Engineer: How does a small helical binder grip a surface where greasy leucines and aromatic rings lie among charged arginines and lysines? That is the problem at this site on signal peptidase I from Paenibacillus.

The target sequence is: MQADLEAIRMVKHRVDHRGYIDLPSSGQSMYPLIRQGDLCRFVRCERQELAPGDIILFRSREGRLVGHRYLYTSRQGEESWLVCKGDSNVRHDAPIPYREVIGKLLWIKSARRMTLSTHYRARLLGRTFTRFPGCSRYVALYLRWKAKIL

The starting binder, with 70 residues and two helices, is: MSKKEEKKEMKKEMIAAMALFFEEFIDDFIEFIKKKKKDDDDEETEEEIIEFLSAMLKSLAMMLKELANA

Folding the sequences together gives this model.
């Protein structure tokens, strides 16, 4: 937890100055688009470059570095809050302000393939999980069963 | 775009999503089989294969249900 603050600062500094960072994915929250161990490139982005369905790298309310799907902006008075969720997570993340956004996904590299965020498969999954969030429940159940067998 | 055309496009998109999930689950199954070739335990492997296929089919069926209710 405390080590995450220093790591997050280093990540943000790298993105701010270099324009991107490459990070390995851990966990299964963005299955099937991003699998555990895939290398992900996140690029610096301005607020106007963010669109619903984009995958963004941000600092969560719990202080962790997270790469999840941006679904929509919720407004409370004058403040705007980004609502994000992992594709295989049933519940949304705690909303964050734009200042916690570090970058957005450009591509995913596995052992066999590189997938741009603009590719048909990436866009299809983005629309699916944004329009039909109930699918996440069944993806999560499948992953639970898979983890028991493996 | 008319309501009829919107519904037709949504159905096409859901079918494509179902196909994509099926492809991803097949990839997982292939990796599972590759690992089991290393272990050489056929009896427990059969039960695990049945369990894996059950999880795949049940998840796809429930996702189809979500489509039908959308």
């Amino acid at each position: 937890m405390q080590a995450d603050l220093e790591a997050i600062r280093m990540v943000k500094h790298r993105v701010d100055h270099r324009g991107y960072i490459d990070l390995p994915s851990s966990g299964q929250s963005m299955y099937p688009l991003i699998r555990q161990g895939d290398l992900c490139r996140f690029v610096r982005c301005e607020r106007q470059e963010l669109a619903p369905g984009d995958i963004i790298l941000f600092r969560s309310r719990e202080g962790r570095l997270v790469g999840h799907r941006y679904l929509y902006t919720s407004r409370q008075g004058e403040e705007s809050w980004l609502v994000c969720k992992g594709d295989s997570n049933v519940r949304h993340d705690a909303p964050i302000p734009y200042r916690e956004v570090i970058g957005k996904l450009l591509w995913i590299k596995s052992a066999r393939r590189m997938t741009l965020s603009t590719h048909y498969r990436a866009r299809l999954l983005g629309r699916t999980f944004t329009r039909f969030p109930g699918c996440s429940r069944y993806v999560a159940l499948y992953l639970r069963w898979k983890a028991k067998i493996l | 775009m008319s309501k009829k055309e919107e519904k037709k496009e949504m159905k096409k998109e859901m079918i494509a999503a179902m196909a994509l999930f099926f492809e991803e689950f097949i990839d997982d199954f292939i990796e599972f089989i590759k690992k089991k070739k290393k272990d050489d335990d056929d009896e427990e492997t059969e039960e695990e294969i049945i369990e894996f296929l059950s999880a795949m089919l049940k998840s796809l069926a429930m996702m189809l249900k979500e489509l039908a209710n959308a």

Analyst: Every structure and binding effect here is computed, and none is measured. Each variant is compared with the parent sequence, meaning the best design so far.

Engineer: Binder F21, on helix 1, lies against target P32, L125, T128, F129 and V139, while E48, on helix 2, touches target I149. What's the verdict on F21M/E48K?

Analyst: No real change is predicted, so the parent stays. M21 keeps only L125 and F129, and K48 still touches I149. Methionine may be greasy enough to substitute for the ring.

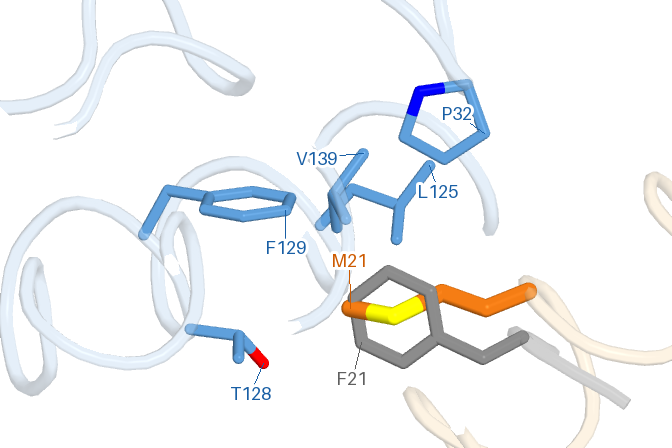
Binder F21M beside target P32, L125, T128, F129 and V139, with the old side chain gray, the new one orange and target residues blue. Throughout, dashed lines are the polar contacts of just the one model drawn; the discussion ignores those that don't recur across predictions.

Engineer: Binder D28, on helix 1, hydrogen-bonds to target Y31 and Y142 and forms salt bridges with R35 and K146. Is binding better after F21Y/D28E?

Analyst: It's predicted to be far worse, with no reliable placement of the binder. A longer acid might overshoot that polar network, or the tyrosine hydroxyl might be buried without a partner.

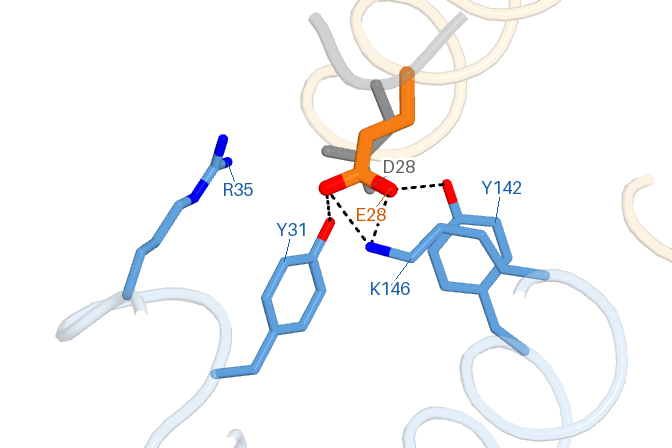
Binder D28E with target Y31, R35, Y142 and K146.

Engineer: Binder L20, on helix 1, rests on target R121, L124 and L125, and M63, on helix 2, on Y138 and V139. Is L20Q/M63S worth it?

Analyst: Probably not: predicted binding falls sharply, and the pose becomes uncertain. Both changes put polar groups on greasy surface, so either could be responsible.

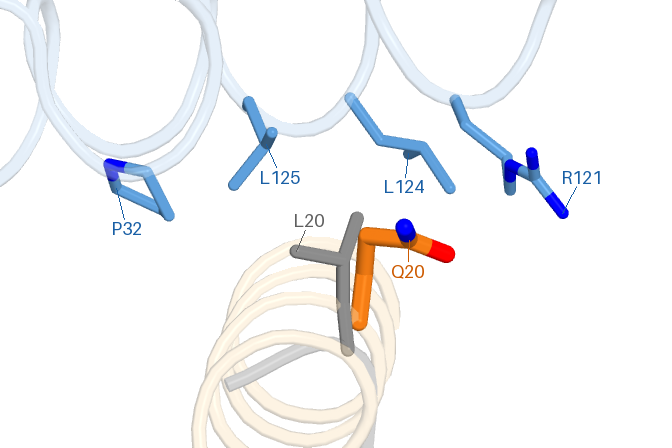
Binder L20Q with target P32, R121, L124 and L125.

Engineer: Early in helix 1, binder M10 touches target F132, and E13 pairs with R127 and R131. Does M10D/E13L weaken binding?

Analyst: No, it's predicted to strengthen it, and this becomes the parent sequence. L13 lies against target R127, T128, R131 and F132, while D10 bridges to R131 and still touches F132. Leucine likely suits the ring and the arginines' hydrocarbon stems, leaving aspartate to meet the charge.

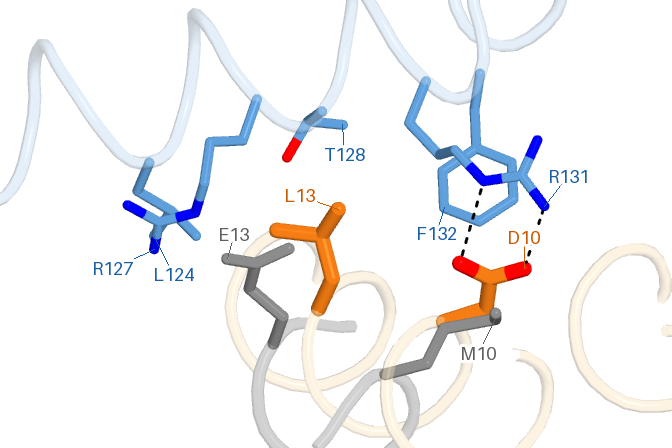
Binder M10D/E13L with target R127, T128, R131 and F132.

Engineer: Binder F25, on helix 1, contacts target Y31 and Y142, and E51, on helix 2, touches I149. Will the target be bound less tightly after F25A/E51R?

Analyst: Yes, less tightly in the prediction. A25 still touches Y142 and makes a backbone hydrogen bond to Y31, and R51 keeps I149. Alanine may cover the tyrosines too poorly, or arginine may be unwelcome on this positive surface.

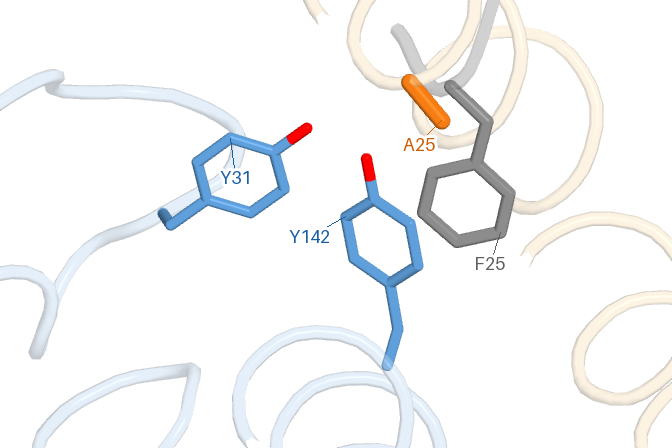
Binder F25A with target Y31 and Y142.

Engineer: Binder L13 covers the target patch from R127 to F132, whereas I15 has no lasting contact. Does L13E/I15V improve affinity?

Analyst: No, predicted affinity is poorer. E13 regains both salt bridges but loses T128 and F132, and V15 stays clear of the target. That suggests nonpolar coverage is worth more than ion pairs at 13, though an indirect effect of I15V remains possible.

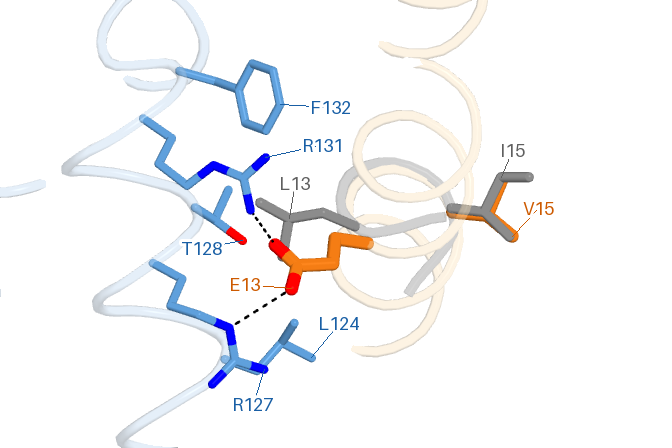
Binder L13E/I15V with target R127, T128, R131 and F132.

Engineer: Binder A17, on helix 1, touches target T128, one turn from L20 and its leucine partners. How does A17S/L20D fare?

Analyst: Much weaker binding is predicted, with no dependable pose. Target R121 could pair with an acid, but stripping water from aspartate beside two leucines is probably costly. Serine adds more polarity nearby.

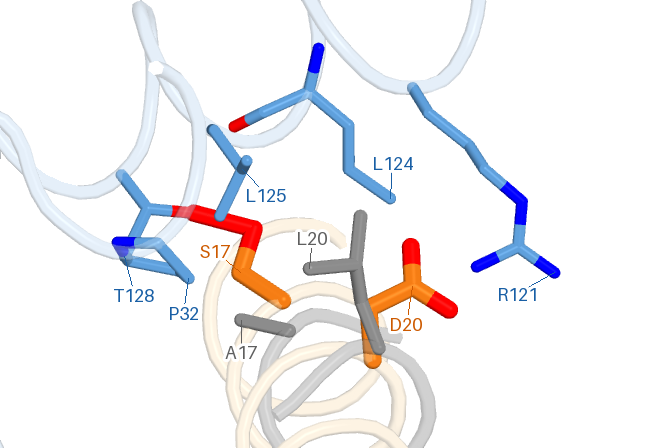
Binder A17S/L20D with target R121, L124, L125 and T128.

Engineer: Binder F25 sits against the two target tyrosines, and A55, on helix 2, touches W145. Is binding better after F25M/A55V?

Analyst: Better, yes, by prediction, and both changes carry forward. V55 reaches target Y142, W145 and I149, and M25 keeps Y142. Binder F21 gains Y31 and Y138 while leaving L125. Valine plausibly fills space that alanine leaves open, though the pair shares the credit.

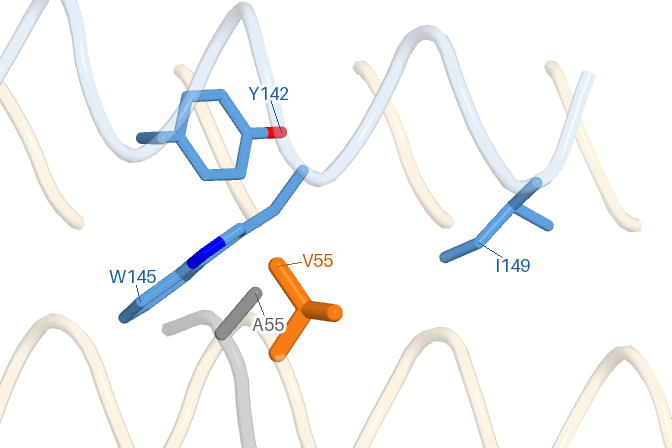
Binder A55V with target Y142, W145 and I149.

Engineer: Binder A17 touches just target T128, and F52, on helix 2, lies against K146 and I149. Is A17M/F52V worthwhile?

Analyst: Probably not, as a large loss of binding is predicted. M17 adds target C135, while V52 trades K146 for W145. The contacts don't explain so large a drop, although losing the ring at 52 could loosen the packing.

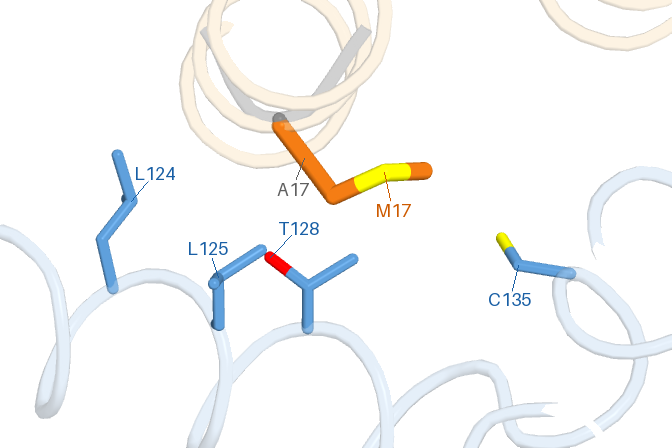
Binder A17M with target L124, L125, T128 and C135.

Engineer: Binder M25 contacts target Y142. E66, late in helix 2, pairs with R137 and hydrogen-bonds to Y138. Does M25K/E66Q make a weaker binder?

Analyst: Yes, far weaker in the prediction, and no convincing complex emerges. Lysine may bury a charge against Y142, and glutamine cannot form the salt bridge. This variant can't separate those costs.

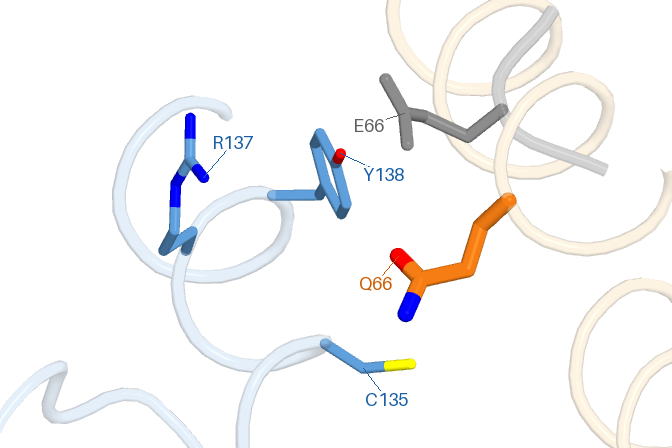
Binder E66Q with target C135, R137 and Y138.

Engineer: Binder A17 still rests on target T128, and S59, on helix 2, only grazes Y142 and W145. Is the target held less tightly after A17F/S59V?

Analyst: No, more tightly according to the prediction, making this the parent sequence. F17 spreads across target L125, T128, F129 and C135, and V59 settles against Y142 and W145. Both appear to fill underused nonpolar space, and neither is tested alone.

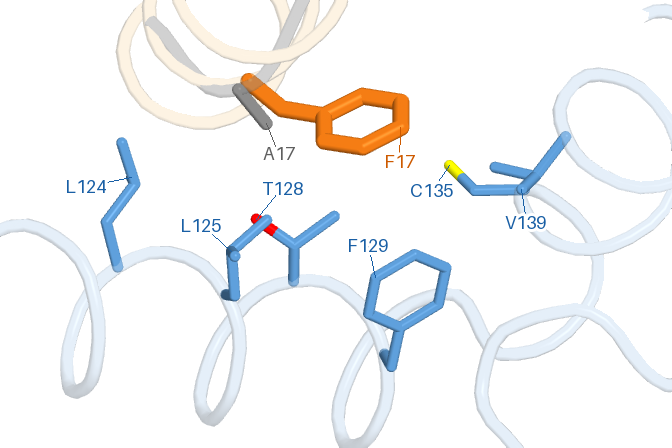
Binder A17F with target L125, T128, F129 and C135.

Engineer: Binder L20 keeps its hold on target R121, L124 and L125, and E31, late in helix 1, pairs with R112. Does L20F/E31P give better affinity?

Analyst: No, predicted affinity is much poorer. F20 keeps those contacts and adds target P32, but binder P31 loses the salt bridge, and helix 2 sheds contacts with Y142, W145 and K146. Proline disrupts helices, making it the likelier culprit.

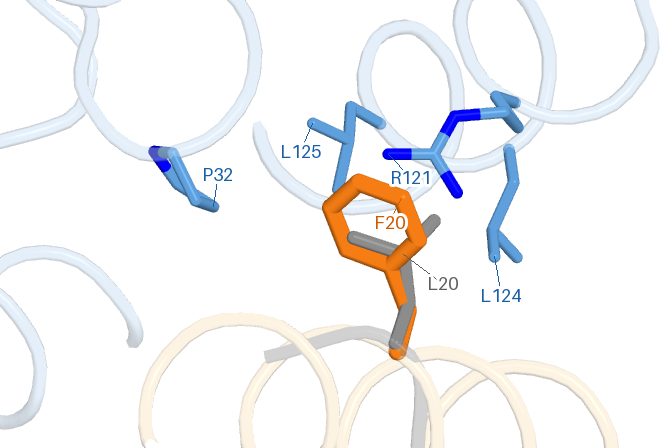
Binder L20F with target P32, R121, L124 and L125.

Engineer: On helix 2, binder E48 touches target I149 and K58 touches W145. What's the verdict on E48K/K58A?

Analyst: Predicted binding is about the same, so the parent stays. Both contacts persist, suggesting that neither depends on a particular charge.

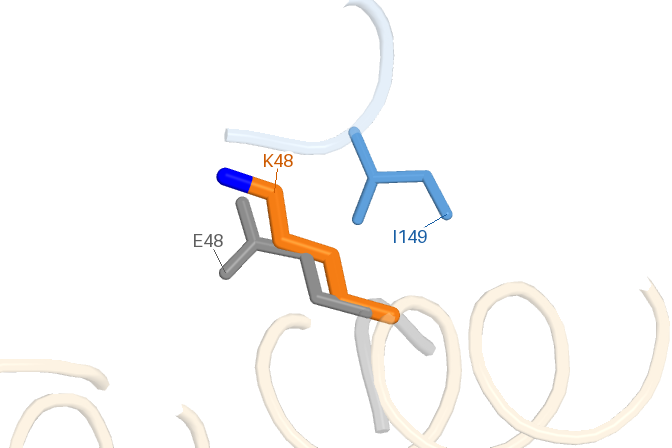
Binder E48K with target I149.

Engineer: Binder E24, on helix 1, touches target P32 and bridges to R35, R113 and R121, while E31 pairs with R112. Is binding better after E24A/E31D?

Analyst: Not better; it's predicted to be essentially unchanged. A24 loses the salt bridges but keeps a backbone hydrogen bond to R35 and adds one to target Y31. D31 pairs with both R35 and R112. These gains may offset the losses, and neither change is kept.

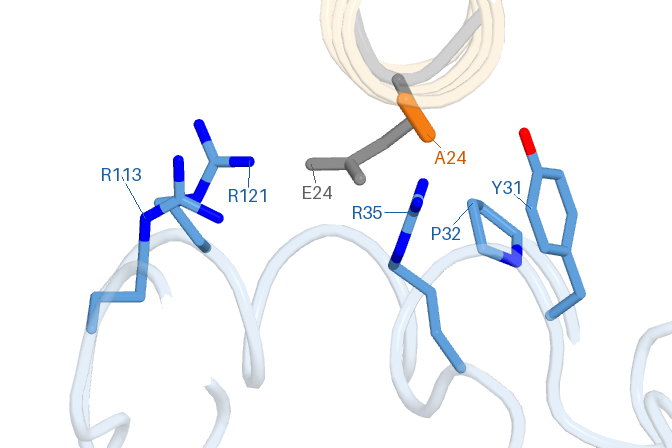
Binder E24A with target Y31, P32, R35, R113 and R121.

Engineer: Binder L20 sits on the target leucines, and D28 links target Y31, R35, Y142 and K146. Is L20W/D28M worth making?

Analyst: Probably not; predicted binding drops steeply. The binder shifts, leaving W20 on target P32 alone and M28 against Y142, W145 and K146, without the aspartate's polar bonds. Tryptophan's bulk, the lost network or both could displace it.

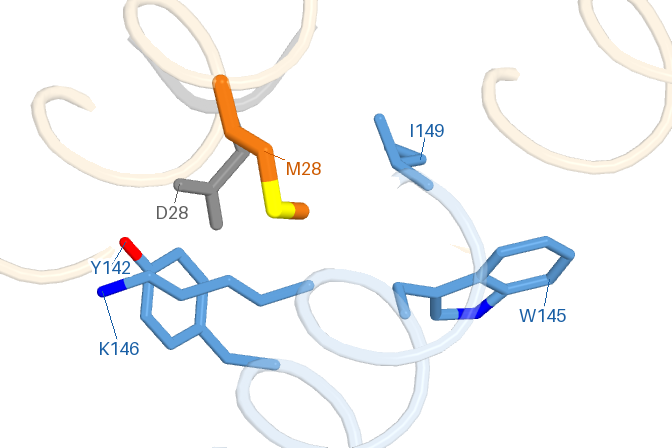
Binder D28M with target Y142, W145, K146 and I149, the old binder overlaid on the new pose.

Engineer: Binder D10 pairs with target R131 and touches F132. F32, late in helix 1, covers I149 and L150. Does D10S/F32Q weaken the binder?

Analyst: Yes, weaker binding is predicted. S10 offers only a hydrogen bond to R131, and binder E6 also loses its bridge there. Q32 keeps L150 but trades I149 for K146. Reduced charge pairing and poorer nonpolar cover could both contribute.

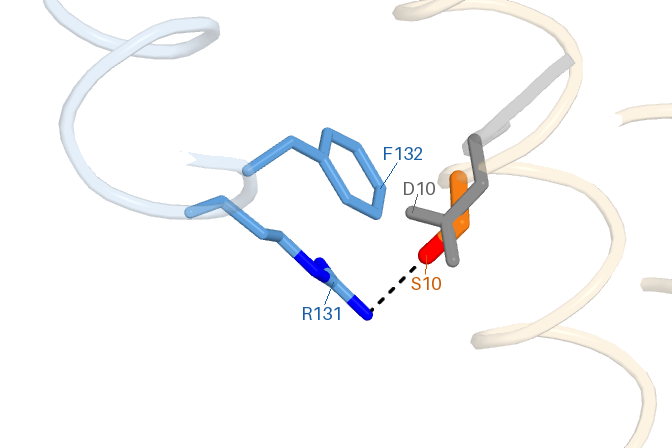
Binder D10S with target R131 and F132.

Engineer: Binder L20 contacts target R121, L124 and L125, and E66 pairs with R137 and touches Y138. Is the target bound less tightly after L20Y/E66R?

Analyst: No, about equally tightly by prediction, and the parent stays. Y20 trades L124 for target P32, and R66 sits near R137 despite their like charges. So a ring can fit at 20 and the bridge at 66 seems dispensable, casting more suspicion on E31P and M25K in their variants.

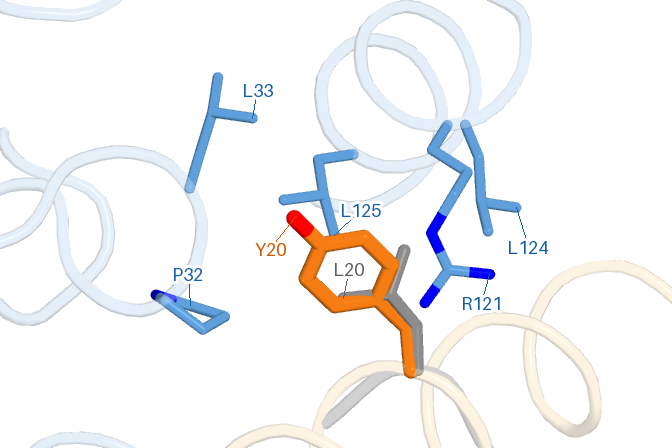
Binder L20Y with target P32, R121, L124 and L125.

Engineer: Binder E48 touches target I149, and M62, on helix 2, lies on Y138 and L141. Does E48N/M62K raise affinity?

Analyst: No, predicted affinity is about equal, and neither change is adopted. N48 keeps I149, while K62 keeps both partners and adds W145. Lysine's stem can probably stand in for methionine if its charged tip reaches water.

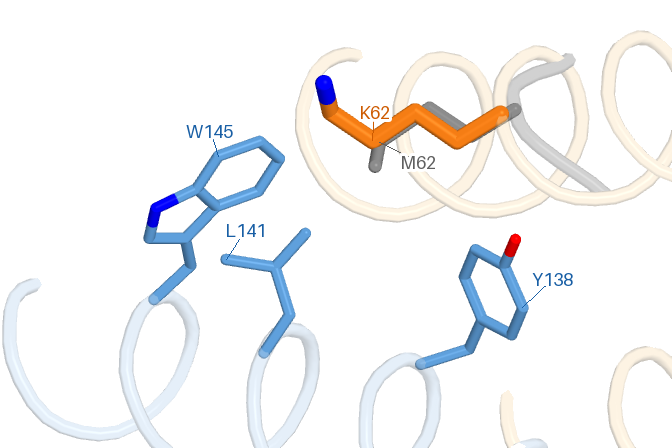
Binder M62K with target Y138, L141 and W145.

Engineer: Near opposite ends of helix 1, binder E6 pairs with target R131 and E31 with R112. What's the verdict on E6K/E31Q?

Analyst: No real change is predicted, so the parent stays. Neither new residue holds a lasting contact. These outlying salt bridges likely add little, since water competes for them.

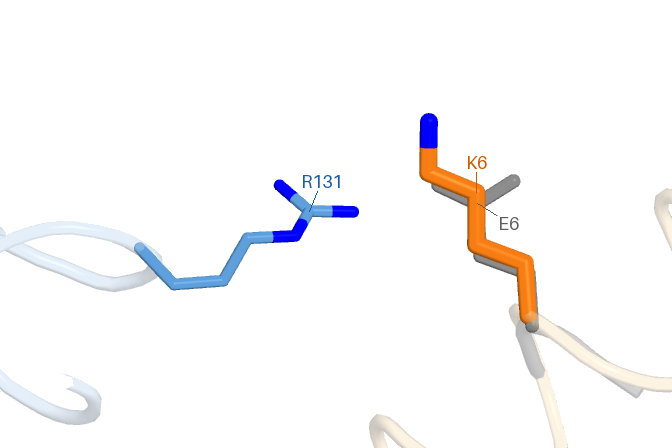
Binder E6K with target R131.

Engineer: Which design is best overall?

Analyst: The one carrying M10D/E13L/A17F/F25M/A55V/S59V. Its predicted binding is far better than the starting binder's, with a confidently modelled interface.

Its sequence is: MSKKEEKKEDKKLMIAFMALFFEEMIDDFIEFIKKKKKDDDDEETEEEIIEFLSVMLKVLAMMLKELANA

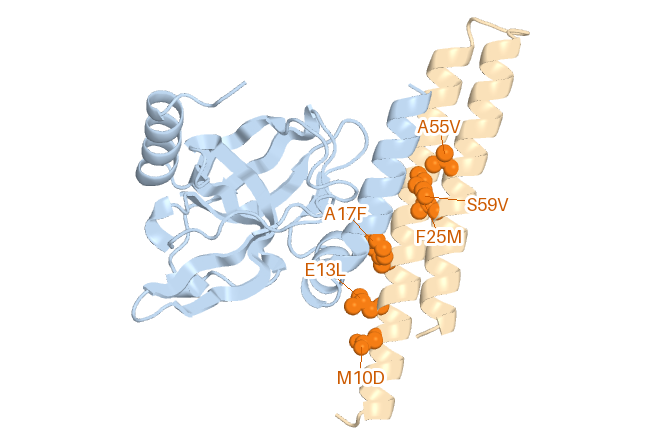
The whole final complex, with the target pale blue, the binder pale orange and side chains that differ from the start as orange spheres.

Engineer: So what does this target want from a binder?

Analyst: The predictions favor broad nonpolar coverage from both helices. On binder helix 1, that means leucine at 13 and phenylalanine at 17 for the target stretch from L125 to C135, and leucine or tyrosine at 20. F21 and M25 meet the target's tyrosines, and F32 covers I149 and L150. On helix 2, they favor valines at 55 and 59 against target Y142 and W145, with F52 and M63 retained.

The binder acids to keep are D28, among target Y31, R35, Y142 and K146, and D10 beside R131. Binder positions 6, 24, 48, 58, 62 and 66 look more forgiving, as does 31 apart from proline. The predictions argue against glutamate at 13, glutamine or aspartate at 20, alanine or lysine at 25, and shrinking F52, though each warning rests on paired changes.